# Mutations in a minibinder against 2,3,4,5-tetrahydropyridine-2,6-dicarboxylate N-acetyltransferase

Target sequence: MLYTEDMPITDKDGKTLTSSEIMQKILRRIQAIALELLTGFLWWGVGNVPFHHFRRFFYRLSGMKIAAGSTLHMGARIYYPAGISIGEDSLIGERVSLDGRRQLPQSQGGIQIGNHVDIASEVMIWSSEHDLASPTMAAREEKVTIEDYVFIGPRAIILPGVTIGRGAVVAAGAVVTKDVPPGCLVGGVPAKKIADRPLKEFHYRLGRARLFQ

Starting binder sequence: EERLRRILRLLARLFQLIIDLAYSSSSGDDDGSSFFGDDENREMRRRMMEAFMRFMNSGDPEDLRKMMEAMMQ

Co-folded model of the target and the binder:
């Protein structure tokens, strides 16, 4: 008769876990898998449907707040939709990445996008990152705020905790690591001020998304 | 009863379960949840899920019309 294998379960630091802590880890793993499935479904299933009202319905059903007249073009990759809010008359380009993670205790994560915001194709907006000072590379979540009438050029990257002020413009390919003042045009890696936006008053509407885009 | 309708009902139930599991533990940090009007967003999602599930269960043209109206908001 062989000995039974009854070894305590430990965390990565070697500490023995209680039954309650083991249950919490299992539940968090189940939640993580559900979020992975949701991300995949929204990316491969919903994102490939050319009818934008269909995409918007499922993005909303998945927890994303999307106000009237706004939509996302095809191919979006969306992490944690419940942490994302999009105002009115805003257009989100093809194949964007939106990281709305707000899962940590006391989280300050998520993405808030205002009204009349124009986000071009392949922009990445990240509200979470690894904490490089953490010995475990722990997650950190910091809200990204994009105010009204902002334009973000293609392939720009917006890092956690950034506020992009009203009417600001982010040039194509820029990496925004710090807040952008209202009406400011920024570009480069890391993004720096290039100019003041010539338009000073904002009254325009971006209009309806194309039916099949 | 058609096989396709049964499959669609099962997929709809799976989707609802995935949503419920995805957000179950995050609701514990509600002090931050007011950031996005999470109560209103949660209620809106519940209503939309009900409309979606009703259509997927019935296949009735009236339920489809109601779902299509919700999509066009």
């Amino acid at each position: 008769m062989l000995y039974t294998e009854d070894m305590p379960i430990t965390d990565k630091d070697g500490k023995t876990l209680t039954s309650s802590e083991i249950m919490q880890k299992i539940l968090r793993r189940i939640q993580a898998i559900a979020l992975e499935l949701l991300t995949g479904f929204l990316w491969w299933g919903v994102g490939n449907v050319p009818f934008h009202h269909f995409r918007r319905f499922f993005y909303r059903l998945s927890g994303m707040k999307i106000a009237a007249g706004s939509t996302l073009h095809m191919g979006a990759r969306i992490y944690y939709p419940a942490g994302i809010s999009i105002g009115e008359d805003s257009l989100i380009g093809e194949r964007v990445s939106l990281d709305g993670r707000r899962q940590l205790p006391q989280s300050q994560g998520g993405i808030q996008i205002g009204n009349h915001v124009d986000i071009a194709s392949e922009v990445m907006i990240w509200s979470s990152e690894h904490d490089l000072a953490s010995p475990t590379m722990a997650a950190r979540e910091e809200k990204v705020t994009i105010e009204d009438y902002v334009f973000i050029g293609p392939r720009a990257i917006i890092l956690p905790g950034v506020t992009i002020g009203r009417g600001a413009v982010v040039a194509a390919g820029a990496v925004v690591t710090k807040d952008v003042p209202p009406g400011c045009l920024v570009g480069g890696v890391p993004a720096k001020k290039i100019a003041d936006r010539p338009l000073k008053e904002f009254h325009y509407r971006l209009g309806r998304a194309r039916l099949f885009q | 009863e058609e096989r396709l309708r049964r499959i669609l009902r099962l997929l709809a139930r799976l989707f609802q379960l995935i949503i419920d599991l995805a957000y179950s533990s995050s609701s514990g940090d509600d002090d931050g949840s007011s950031f996005f009007g999470d109560d209103e967003n949660r209620e809106m999602r519940r209503r939309m899920m009900e409309a979606f599930m009703r259509f997927m269960n019935s296949g009735d043209p009236e339920d489809l019309r109601k779902m299509m109206e919700a999509m066009m908001q």

The site on this acetyltransferase is largely helical and hydrophobic. Helix 1 of the 73-residue binder lies against target A34, L37, L38 and S62, helices 2 and 3 cover target F54, F57 and L61, and a binder loop reaches toward target R102. All structures and binding outcomes here are computed, and none has been measured.

Each trial mutates the baseline, the best binder so far, and only mutations from a trial that improves on it carry forward.

## Trial 1: F35K, R45V, F52M

Relative to the baseline, F35K, R45V and F52M make the predicted interaction weaker. Binder F35 rests against target R102 and K143, whereas lysine finds no stable partner, perhaps through charge repulsion. Binder V45 and M52 keep their predecessors' partners, although binder F15 loses target F58. No single mutation can be blamed.

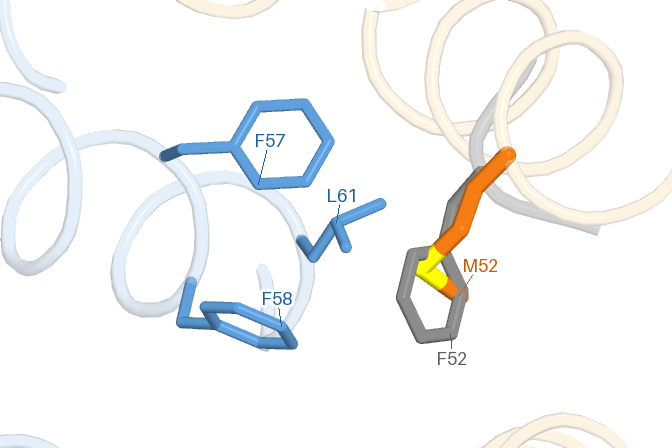
F52M beside target F57, F58 and L61, with the old side chain gray, the new one orange and target residues blue. Only one of the repeated predictions is pictured each time, with dashes for its possible hydrogen bonds; some don't hold up in repeat predictions, and the text doesn't count them.

## Trial 2: I19V, S25G, F36V

As a result of I19V, S25G and F36V, predicted affinity is lost. Binder F36 spreads across a target patch including G83, S85, R102 and Q112, while the smaller valine reaches only target K65, a plausible source of the loss. Binder V19 retains target L38 and S62, and position 25 has no lasting contact either way.

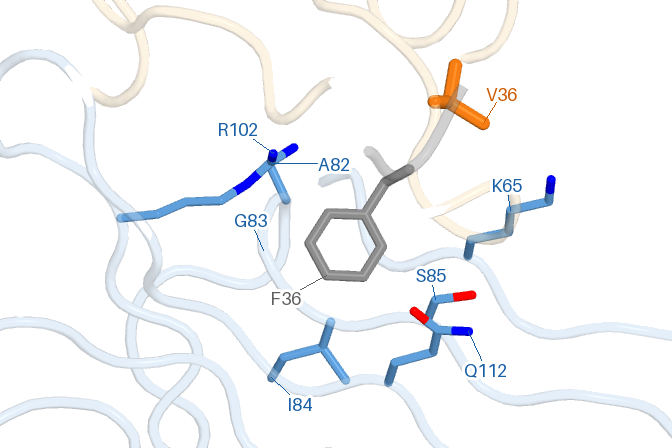
F36V with target K65, G83, S85, R102 and Q112.

## Trial 3: I19V, G28P, D60S

I19V, G28P and D60S are expected to leave the strength of the complex about unchanged. Binder I19 sits against target L38 and S62, while valine, one carbon smaller, only grazes target L38 and L61. Binder positions 28 and 60 engage nothing before or after, so the looser packing appears tolerable here.

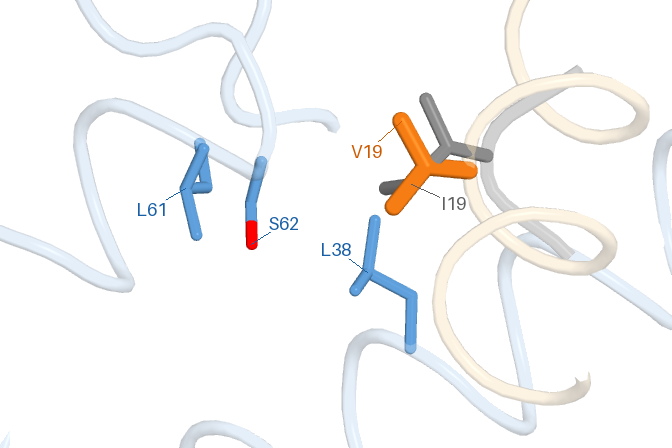
I19V with target L38, L61 and S62.

## Trial 4: I18K

Compared with the baseline, I18K makes the modelled interaction far weaker. Isoleucine fits against target A34, L37 and L38, and lysine keeps only L37. The likely cost is lost packing combined with a charge placed on a nonpolar helix face.

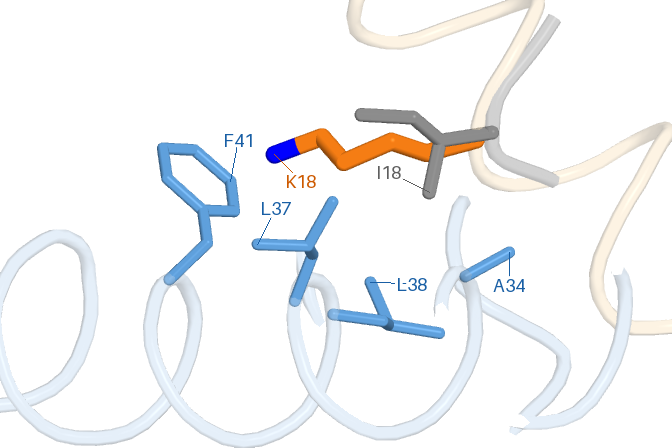
I18K with target A34, L37, L38 and F41.

## Trial 5: S34D

With S34D, predicted affinity is gained. Serine has no persistent target contact, whereas aspartate brushes target R102, and binder F36 adds target I84. Attraction between aspartate and arginine may contribute, although no salt bridge appears. S34D enters the baseline.

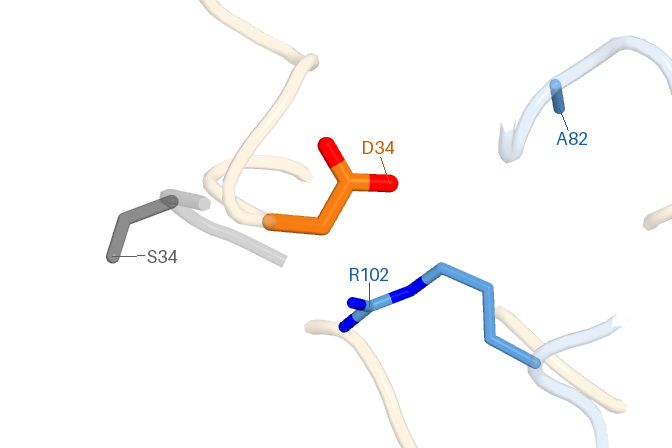
S34D with target A82 and R102.

## Trial 6: I19V, S26V, F36V

I19V, S26V and F36V are expected to weaken the complex. Binder position 26 trades a hydrogen bond to target Y80 for packing against target Q24, L27 and R28. F36V gives up target G83, I84, S85 and Q112 for a marginal contact with A82, and binder V19 sits loosely. The new packing apparently fails to offset these losses.

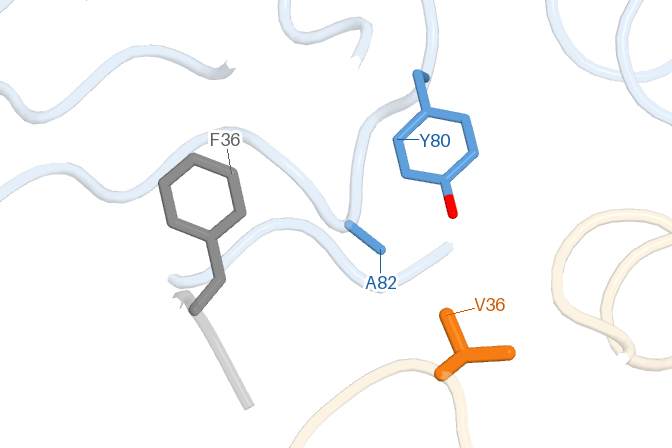
F36V near target Y80 and A82, with the old binder superimposed on the new pose.

## Trial 7: S25E, R45M, M48Y

Relative to the baseline, S25E, R45M and M48Y make the computed interaction weaker. S25E removes a hydrogen bond to target Q31. M48Y gains one to target R60 but leaves target L61, while R45M keeps target L61 and G63 and adds S62. Either lost contact could matter, but their effects are not separated.

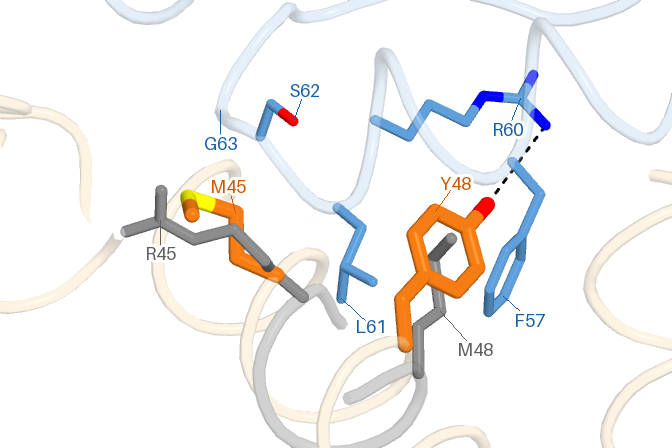
R45M and M48Y with target F57, R60, L61, S62 and G63.

## Trial 8: F35P, F36V, R45L

As a result of F35P, F36V and R45L, modelled affinity falls. Binder L45 preserves contact with target L61 and G63. In the binder loop, the broad packing of both rings gives way to a backbone hydrogen bond from P35 to target R102 and faint contacts from V36. Reduced loop coverage is a likely cause.

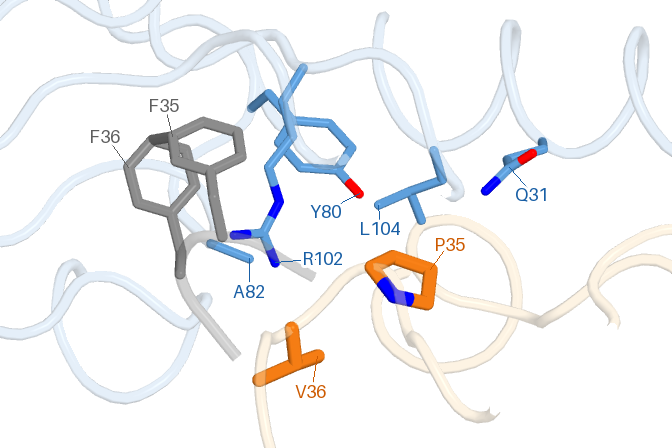
F35P and F36V near target Y80, A82 and R102, with the old binder superimposed on the new pose.

## Trial 9: N41T, R45G, M72S

N41T, R45G and M72S are expected to weaken the complex greatly. In the baseline, binder N41 meets target K65, binder R45 meets target L61 and G63, and binder M72 meets target H53. The mutant cannot be placed reliably, so its contacts offer no explanation. Glycine may destabilize helix 2, but this is conjecture.

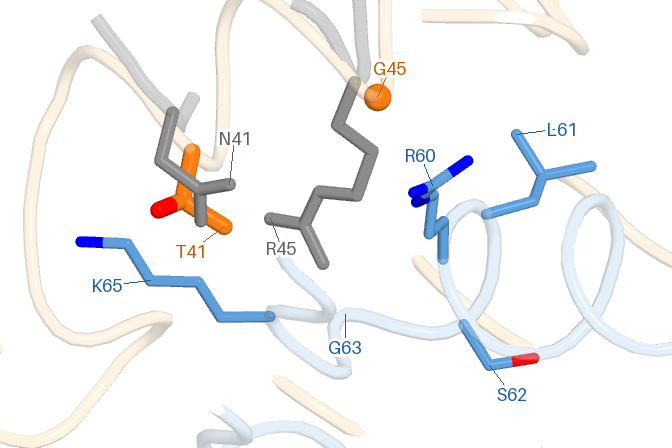
R45G and N41T with target R60, L61, G63 and K65.

## Trial 10: M72N

Against the baseline, M72N makes the predicted interaction weaker. Methionine lies against target H53, which the shorter, polar asparagine fails to hold. Neighboring binder Q73 also loses its backbone hydrogen bond to target R56, suggesting that methionine helps seat the binder's C-terminus.

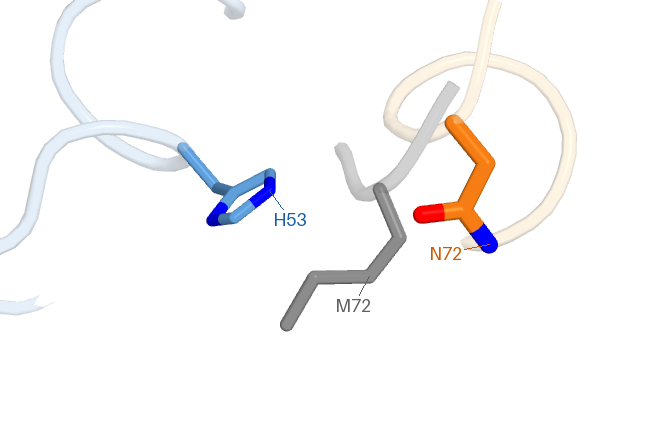
M72N with target H53.

## Trial 11: F35P

With F35P alone, predicted affinity is essentially neither gained nor lost. Phenylalanine contacts target R102, G109, G110 and K143, while proline merely skims R102. The ring thus seems dispensable, which points to F36V or R45L as the liability in trial 8.

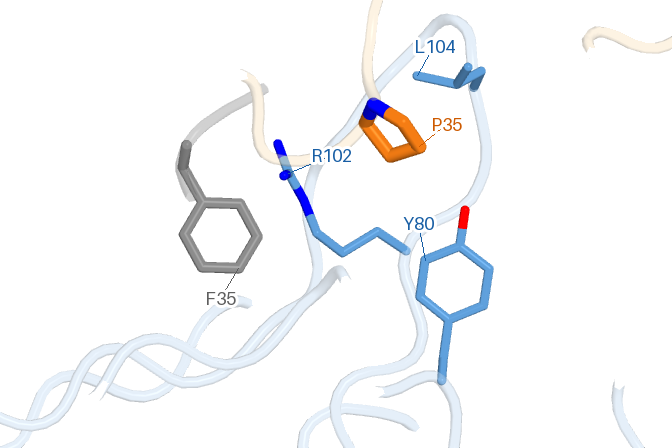
F35P near target Y80, R102 and L104, with the old binder superimposed on the new pose.

## Trial 12: I19V, R45A, F52P

I19V, R45A and F52P are expected to weaken the complex severely. Binder F52 spans target F57, F58 and L61, but proline retains only F57, and binder V19 and A45 make only glancing contacts. The binder shifts, with its D38 forming a salt bridge to target R102. Proline lacks a backbone amide hydrogen and may distort helix 2, compounding the thinner packing.

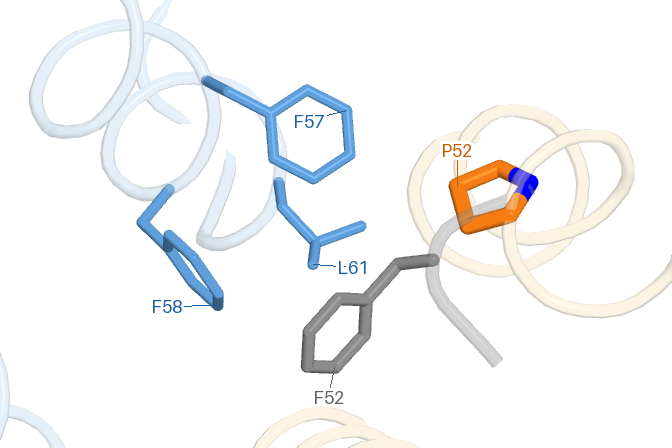
F52P with target F57, F58 and L61.

## Trial 13: F35P, N41F, D60S

Relative to the baseline, F35P, N41F and D60S make the predicted interaction stronger. Binder N41 touches only target K65, whereas phenylalanine also reaches the hydrophobic I66. Binder M44 gains target R60, and binder R45 forms a hydrogen bond to the backbone of target L61. Binder P35 has little contact and S60 no steady contact. Both appeared in neutral trials, so N41F is the likeliest contributor, though it is not tested alone. All three enter the baseline.

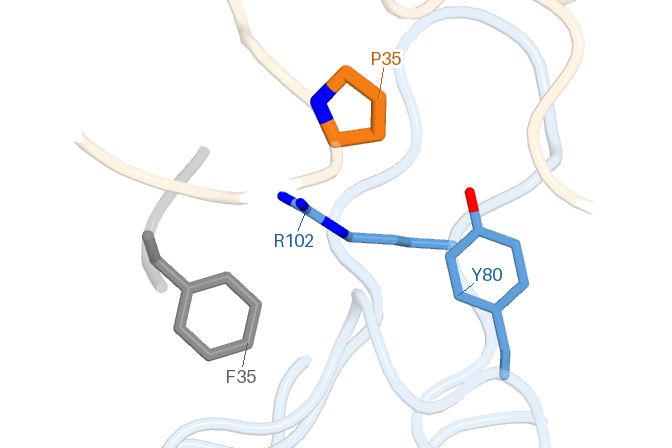
F35P near target Y80 and R102, with the old binder superimposed on the new pose.

## Trial 14: L10E, I19V, F41N

As a result of L10E, I19V and F41N, much predicted affinity is lost. Restoring asparagine forfeits target I66, binder R45 loses its hydrogen bond to target L61, and binder V19 packs loosely. This fits a role for binder F41. However, L10E, despite lacking target contacts, could also disturb the binder's own fold.

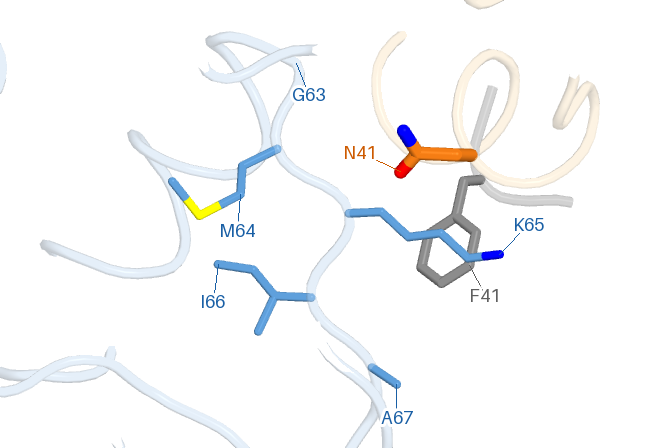
F41N with target G63, K65, I66 and A67.

## Trial 15: L21S

L21S is expected to leave the complex about as strong as before. Leucine leans on target I30, while serine only lightly meets target Q31 and A34. This hydrophobic contact appears to contribute little.

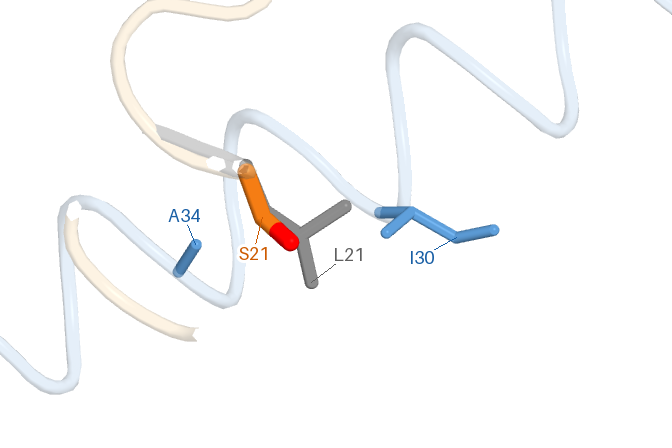
L21S with target I30 and A34.

## Trial 16: Y23L, M71Q, M72Y

Compared with the baseline, Y23L, M71Q and M72Y make the modelled interaction weaker. Y23L removes hydrogen bonds to the backbone of target S62 and A82, along with packing against Y80, and M71Q gives up target F54. The binder repositions, with new hydrogen bonds from its Q71 to target R60 and from its Y72 to target H53 and R56. These apparently do not compensate.

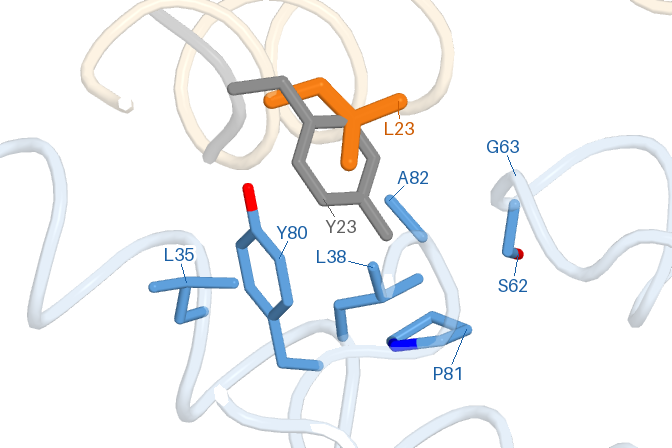
Y23L with target S62, G63, Y80 and A82.

## Final design: S34D, F35P, N41F, D60S

The best design comes from trial 13. It is predicted to bind far better than the starting binder, and its interface is modelled with confidence.

Final binder sequence: EERLRRILRLLARLFQLIIDLAYSSSSGDDDGSDPFGDDEFREMRRRMMEAFMRFMNSGSPEDLRKMMEAMMQ

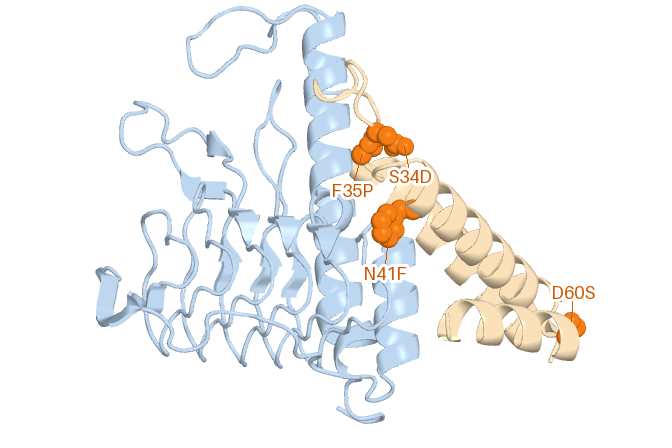
The whole final complex, with the target pale blue, the binder pale orange and side chains that differ from the start as orange spheres.

## What the predictions favor

The predictions favor substantial hydrophobic side chains on intact binder helices. Binder F15, I18 and I19 cover the target surface around L38 and F41, while binder M48, F52 and M71 gather around target F57. Single mutations give the clearest support for nonpolar residues at binder positions 18 and 72, and for aspartate at 34, near target R102.

Combined mutations suggest, less directly, that the binder benefits from phenylalanine at 41 to reach target I66, and from tyrosine at 23 and arginine at 45 to hydrogen-bond with the target backbone. Every trial containing F36V fares worse, although binder F36 is not among the final model's steady contacts. Binder position 21 tolerates serine, and 35 tolerates proline.

The predictions disfavor lysine at binder position 18, a short polar residue at 72 and, judging from combined mutations only, glycine or proline within helix 2. New hydrogen bonds or salt bridges do not reliably make up for lost hydrophobic packing.